# A nanobody against ribosomal protein uS8

The starting design is a 123-residue nanobody that meets uS8, a small ribosomal subunit protein from the Parcubacteria group, mainly through CDR2 and CDR3. All structures and outcomes here are model predictions, untested by experiment.

Target: MTDPIRDMFTRIRNAQAVSKKTVTLPFSKFKWQILKVLKDEHYVEEFIRRGRKNKKFIEVVLGYDEESRPRISSIEPMSKQSRRMYWGVADMRPARSGMGIYVVSTSKGVMSSYVAKKMNVGGEVICEIW

Starting design: QVQLVETGGGLVQAGGSLRLSCVASGGTFKIIAMGWFRQAPGKERDFVAGIRWSTGYTYYQDSVKGRFTISRDNAKNTVYLQMNSLKPEDTAVYYCKARILLLPRGGSILEVWGRGTLVTVSS

Backbone model:
Amino acid sequence: MTDPIRDMFTRIRNAQAVSKKTVTLPFSKFKWQILKVLKDEHYVEEFIRRGRKNKKFIEVVLGYDEESRPRISSIEPMSKQSRRMYWGVADMRPARSGMGIYVVSTSKGVMSSYVAKKMNVGGEVICEIW
Amino acid sequence: QVQLVETGGGLVQAGGSLRLSCVASGGTFKIIAMGWFRQAPGKERDFVAGIRWSTGYTYYQDSVKGRFTISRDNAKNTVYLQMNSLKPEDTAVYYCKARILLLPRGGSILEVWGRGTLVTVSS
Repeated sequence: MTDPIRDMFTRIRNAQAVSKKTVTLPFSKFKWQILKVLKDEHYVEEFIRRGRKNKKFIEVVLGYDEESRPRISSIEPMSKQSRRMYWGVADMRPARSGMGIYVVSTSKGVMSSYVAKKMNVGGEVICEIW
Repeated sequence: QVQLVETGGGLVQAGGSLRLSCVASGGTFKIIAMGWFRQAPGKERDFVAGIRWSTGYTYYQDSVKGRFTISRDNAKNTVYLQMNSLKPEDTAVYYCKARILLLPRGGSILEVWGRGTLVTVSS
């Protein structure tokens, strides 16, 4: 069984491994919301909806430095289809000593764990990124 | 190139206080996060405290909670560490670390270390 969100992370990792400028994903609102957080935190350069009304895709523009090193060093799923991971506000903690983020799905939207703490909401921990 | 410069280290008696500062400068950039680490003689460099720049969210190693306070001045690209109730075990070289986005758009994400500042707490 393929987890669509884990599939997205795998596609991004594979694209970075060969220094591709973009990666194309089947559209979903949840993927879109996750990518917004990644753009806001500067892990991806841009993401664009493409395709037709009934067959939509997301084109993700990846970022690299002058030495072709990718902006994302690690993207690790935290929640799995077989085992969801939830944090209350008190459980929110820094990723990689504060140099990374956790992406959290909350009742108020998808956001970083830092934003979730500030907004005083808990949620499902999707991934750790740095 | 972006540089981090720490100041405020020195010798202080147990129970005393020190305030460290770290200024990020050089070029055009945005700060994503900054933090303090320390390295005692013969030990690995350990996390002390950090701050996410946009949200102001702060976090601390358990051993310094309640004694140390991290803060920032966004306009000066400066992070501070107020260290109160200092103990001899706080003796270490304190390093500033930052995660930054170099500009213009499409620029690099870098993690940069400062040179360190020595804090010695005498008994």

Numbering is sequential along each chain, with no antibody scheme. The binder's Phe37, Phe47, Tyr59 and CDR3 base surround the target's Arg96–Gly100 loop. CDR2 also reaches the target's Glu41 and Tyr114–Lys118 helix, while the rest of CDR3 lies by the target's His42, Asp65 and Arg71. Each step alters the working design, the best so far, and is compared with it.

## 1. T55G + R105K + I109A

Binder Thr55 hydrogen-bonds through its backbone to target Lys118, binder Arg105 grazes target Glu45, and binder Ile109 rests against target His42 and Arg71. For this variant, predicted affinity declines.

Gly55 makes no lasting contact, Lys105 stays peripheral and Ala109 only brushes target Arg71. Removing side-chain bulk at two contact sites is the likely cost.

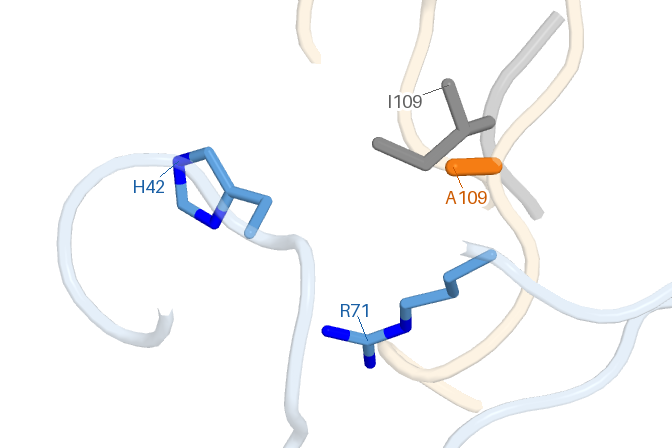
I109A beside target His42 and Arg71, with the old side chain gray, the new one orange and target residues blue. Here and below, any dashes link polar atoms that lie close in one sampled model; the discussion ignores those that don't recur across predictions.

## 2. I32S + G106S + G107Q

Binder Ile32 touches target His42. Binder Gly106 skims target Glu45, Tyr64 and Arg71, and binder Gly107's backbone hydrogen-bonds to that arginine. Predicted binding strength shrinks sharply.

Gln107 adds contacts with target Arg71, but both serines are marginal. Lost hydrophobic cover on target His42, or lost glycine flexibility, may outweigh the gain.

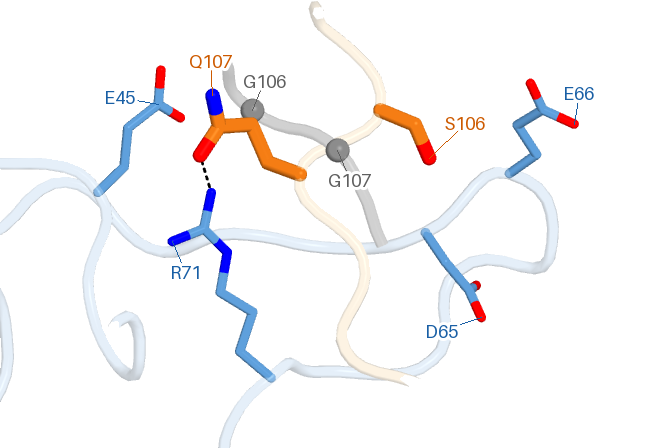
G107Q and G106S near target Glu45, Asp65, Glu66 and Arg71.

## 3. L101S + G107P + L110F

Binder Leu101 lies against target His42, binder Gly107 bonds to target Arg71, and binder Leu110 grazes target Arg69. The modelled interaction is greatly weakened.

No reliable binding arrangement emerges, so contacts cannot identify the responsible substitution.

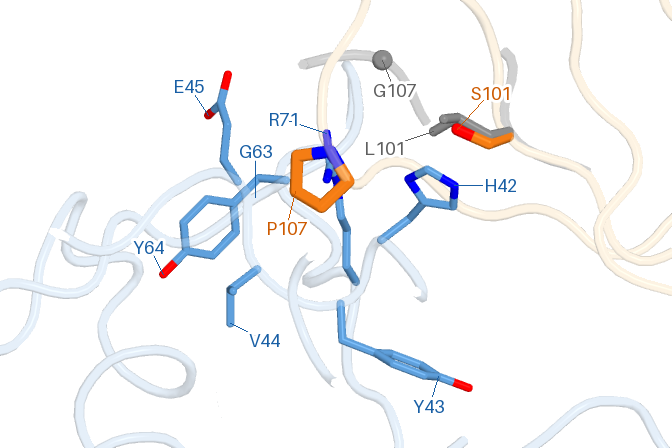
G107P and L101S, overlaid on the earlier pose, near target His42, Tyr64 and Arg71.

## 4. P104T + I109L

Binder Pro104 has no lasting partner, while binder Ile109 meets target His42 and Arg71. The predicted interface improves, and this becomes the working design.

Leu109 keeps both partners and adds target Tyr43. Binder Gly106 gains a backbone hydrogen bond to target Arg71, though binder Ile32 loosens from target His42. Leucine's branching may fit this patch better, but Thr104, without steady contacts itself, could help by relaxing the loop.

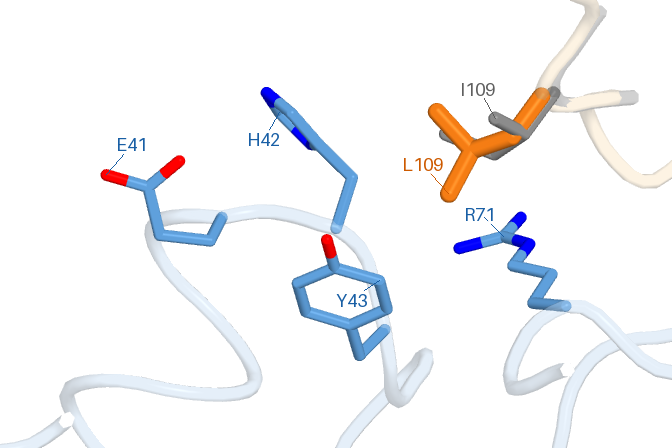
I109L among target Glu41, His42, Tyr43 and Arg71.

## 5. A33M + L109Y + E111R

Binder Ala33 and Glu111 flank target Met99, and binder Leu109 covers target His42, Tyr43 and Arg71. These substitutions yield a much looser predicted binder.

Met33 keeps its partner, but the nanobody shifts. Tyr109 leaves target His42 and Tyr43, Arg111 forms a salt bridge with target Asp65, and CDR2 loses hydrogen bonds to target Ser97, Gly98 and Lys118. The new contacts apparently cannot repay that displacement.

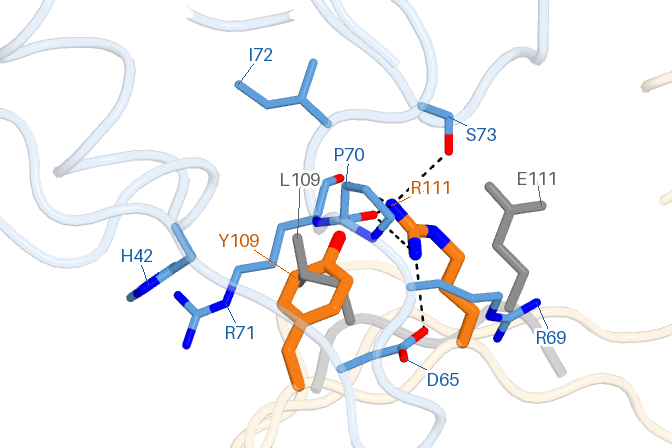
E111R and L109Y near target His42, Asp65, Arg69 and Arg71.

## 6. I32M + K97R

Binder Ile32 now only brushes target Glu41 and His42, and binder Lys97 touches target Met99. Computed affinity falls.

Met32 reaches target His42, but Arg97 puts its positive charge near target Arg96. Binder Ala33 loses target Met99, and binder Leu109 loses target Arg71. Repulsion and crowding are plausible causes.

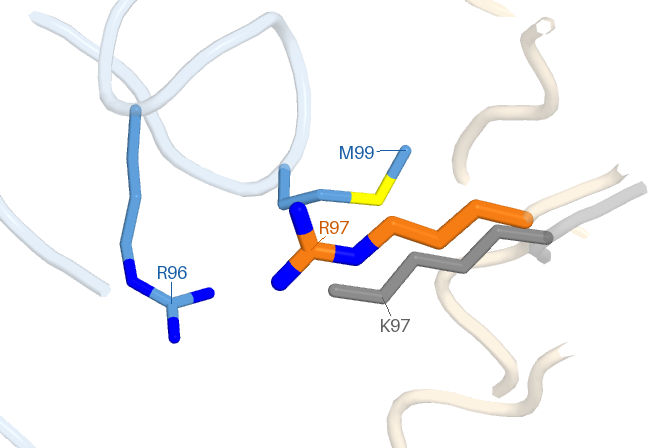
K97R beside target Arg96 and Met99.

## 7. G35F + E111S

Binder Gly35 grazes target Met99, which binder Glu111 contacts fully. Expected binding strength drops steeply.

Phe35 presses against target Gly98, while Ser111 scarcely reaches the methionine. Binder Ala33 loses that methionine, binder Phe37 loses target Ser97, and binder Tyr59 loses its hydrogen bond to that serine. The added ring probably crowds the space the target loop occupies.

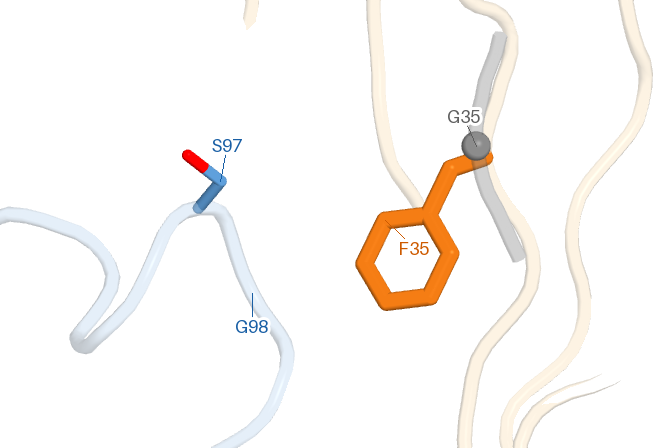
G35F beside target Ser97 and Gly98.

## 8. Y57D + L101T

Binder Tyr57 lies along target Tyr114 and Lys117, and binder Leu101 meets target His42. The predicted interaction becomes far weaker.

The complex has no dependable geometry. Shorter, polar side chains probably sacrifice packing at two separate patches.

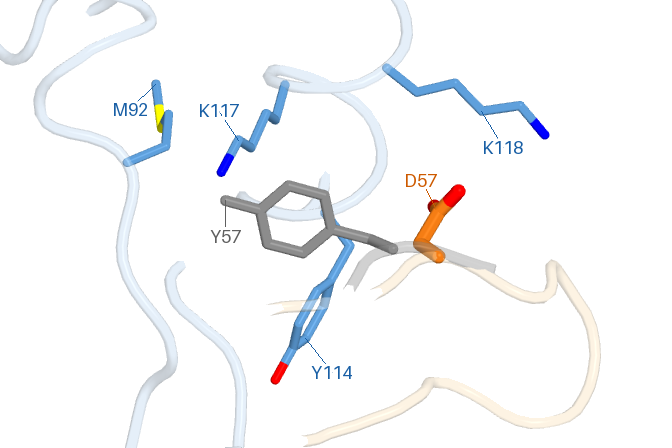
Y57D near target Met92, Tyr114, Lys117 and Lys118.

## 9. K97T + G106W + L109N

Binder Lys97 touches target Met99, binder Gly106 bonds to target Arg71, and binder Leu109 covers target His42, Tyr43 and Arg71. The modelled interface is far poorer than the working design's.

The nanobody's placement is uncertain. Asparagine may suit the aromatic patch poorly, though the shortened residue 97 or bulky tryptophan could also contribute.

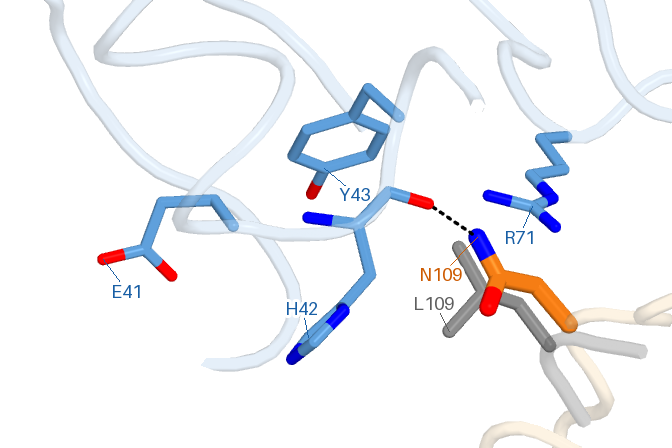
L109N among target Glu41, His42, Tyr43 and Arg71.

## 10. T55G + Y57F + L109D

Binder Thr55 and Tyr57 hold the target's Tyr114–Lys118 helix, while binder Leu109 sits by target His42 and Tyr43. The result is a much looser predicted binder.

No trustworthy pose appears. Aspartate would be costly to bury near target Glu41, and glycine removes a side chain again, so the mild Y57F cannot be judged separately.

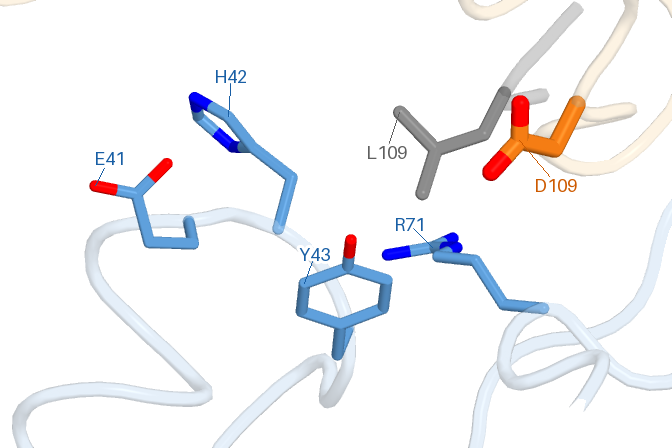
L109D among target Glu41, His42, Tyr43 and Arg71.

## 11. R52L + R99I + G106K

Binder Arg52 forms a salt bridge with target Glu41, bonds to target Gly98's backbone and touches target Tyr114. Binder Arg99 bonds to target Met99's backbone, and binder Gly106 to target Arg71. Predicted affinity declines greatly.

The docking is unresolved. Leucine and isoleucine cannot supply the arginines' side-chain hydrogen bonds, a likely explanation.

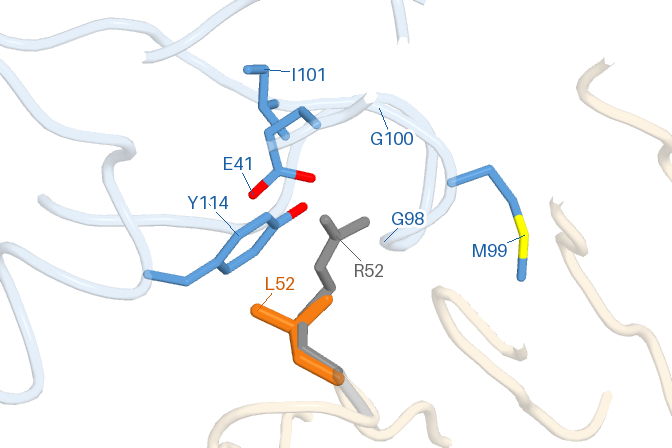
R52L, overlaid on the earlier pose, near target Glu41, Gly98 and Tyr114.

## 12. A33R + R99P

Binder Ala33 and Arg99 both contact target Met99, the arginine also hydrogen-bonding to its backbone. Computed binding strength shrinks severely.

No convincing complex forms. Proline cannot donate that bond, and arginine may be too large for position 33.

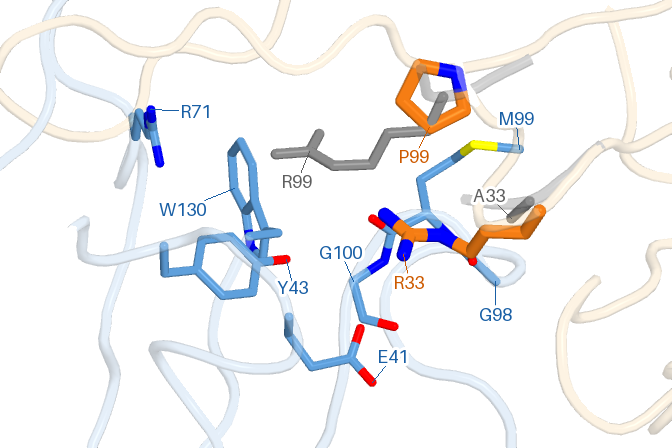
A33R and R99P, overlaid on the earlier pose, near target Glu41, Gly98 and Met99.

## 13. Y57E + Y59W + E111S

Binder Tyr57 meets target Tyr114 and Lys117, and binder Glu111 meets target Met99. Binder Tyr59 covers target Pro94, Ser97 and Gly98, hydrogen-bonding to the last two backbones. The predicted interaction is much weakened.

The binding mode is unclear. Losing both tyrosines probably removes packing and hydroxyl bonds that an acid near target Lys117 cannot replace.

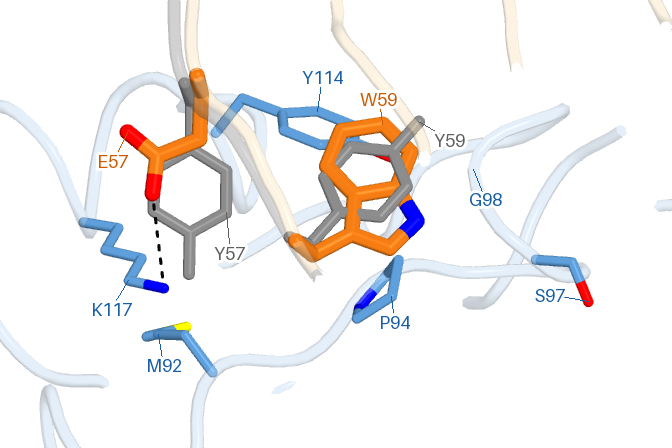
Y59W and Y57E near target Pro94, Ser97, Tyr114 and Lys117.

## 14. L101Y + G106R

Binder Leu101 touches target His42, and binder Gly106's backbone bonds to target Arg71. The modelled interface improves, and both substitutions are carried forward.

Tyr101 spans target His42 and Arg71. Arg106 keeps the backbone bond and lies against target Glu66, to which binder Thr104 now hydrogen-bonds. Binder Thr55 trades its bond to target Lys118 for contact with target Tyr114. Broader aromatic cover and a positive charge beside an acidic loop may both help.

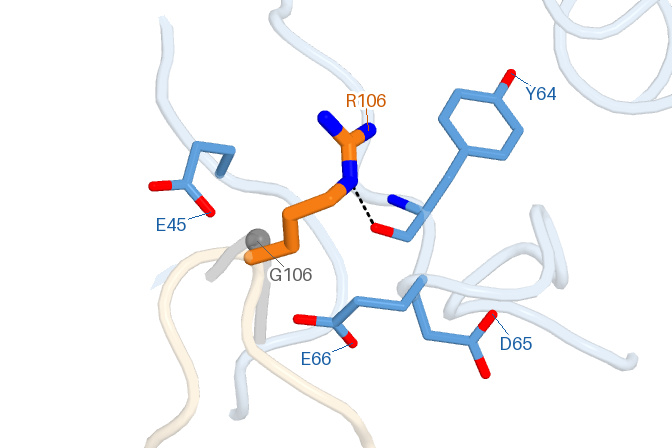
G106R near target Glu45, Tyr64, Asp65 and Glu66.

## 15. T55I + R99K + G107P

Binder Thr55 touches target Tyr114 and Lys118. Binder Arg99 bonds to target Met99 but lies near the like-charged target Arg96, and binder Gly107 skims target Tyr64, Asp65 and Arg71. The substitutions yield a tighter predicted binder, the new working design.

Ile55 covers target Tyr114 and Val115, its backbone bonding to target Lys118. Lys99 keeps its hydrogen bond without the close charge pairing, and Pro107 takes over the backbone bond to target Arg71 from binder Arg106. Binder Arg52 and Thr104 each lose a hydrogen bond. Better hydrophobic fit and less repulsion are plausible gains. Proline, also present in step 3, is evidently tolerated here.

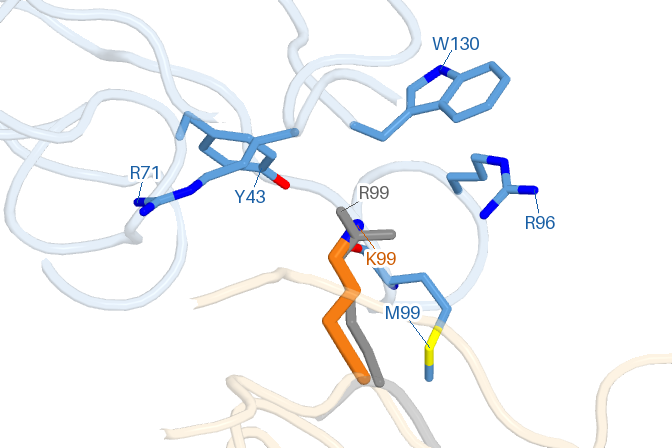
R99K near target Tyr43, Arg96, Met99 and Trp130.

## 16. I55L + Y101S + R106T

Binder Ile55 contacts target Tyr114, Val115 and Lys118, binder Tyr101 contacts target His42, and binder Arg106 contacts target Glu66. Predicted affinity declines, so the working design stays.

Leu55 retains the same contacts. Ser101 still touches the histidine and hydrogen-bonds to it, while Thr106 merely grazes target Tyr64. Losing the ring or the Glu66 contact seems the likelier cause.

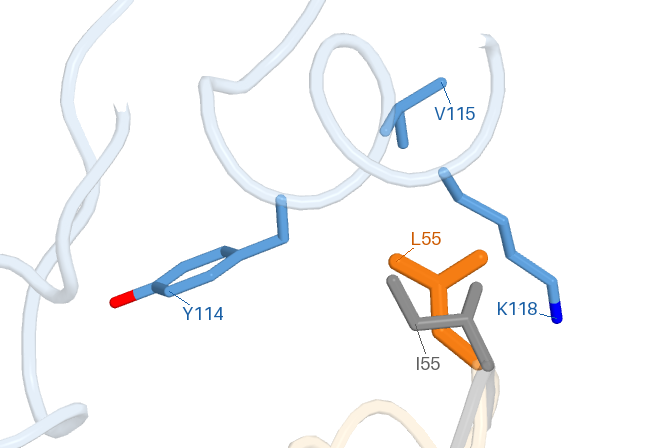
I55L beside target Tyr114, Val115 and Lys118.

## What the target favors

The best design comes from step 15 and carries T55I + R99K + L101Y + P104T + G106R + G107P + I109L. It has a confidently modelled interface and is predicted to bind far better than the start.

Final design: QVQLVETGGGLVQAGGSLRLSCVASGGTFKIIAMGWFRQAPGKERDFVAGIRWSIGYTYYQDSVKGRFTISRDNAKNTVYLQMNSLKPEDTAVYYCKAKIYLLTRRPSLLEVWGRGTLVTVSS

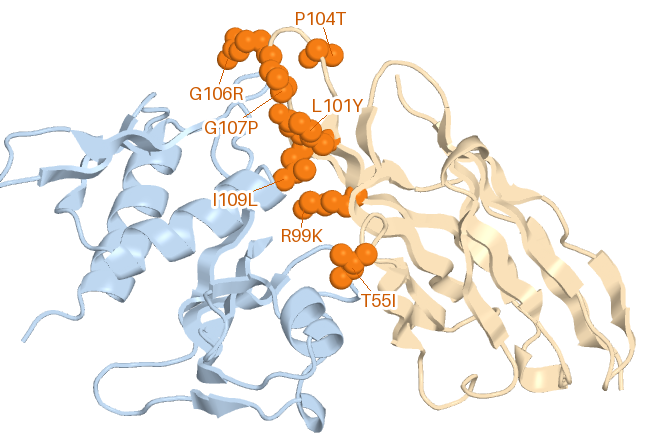
The final complex, with the target pale blue, the binder pale orange and side chains differing from the start as orange spheres.

Substitutions came in groups, so individual preferences are inferred. Around the target's Arg96–Gly100 loop, the predictions favor keeping binder Phe37, Phe47 and Tyr59, small residues at 33 and 35, a lysine donor at 99, and Glu111 opposite target Arg96. They favor binder Arg52 for pairing with target Glu41, and Tyr57 plus a branched hydrophobic residue at 55 along the target's Tyr114 helix.

At target His42 and Tyr43, they favor binder Tyr101 and Leu109, with binder Arg106 reaching target Glu66 and the backbone of 107 bonding to target Arg71. They disfavor tiny, polar or aromatic replacements at 109, acids at 57, glycine at 55, and added bulk or positive charge crowding the target's Arg96–Gly100 loop.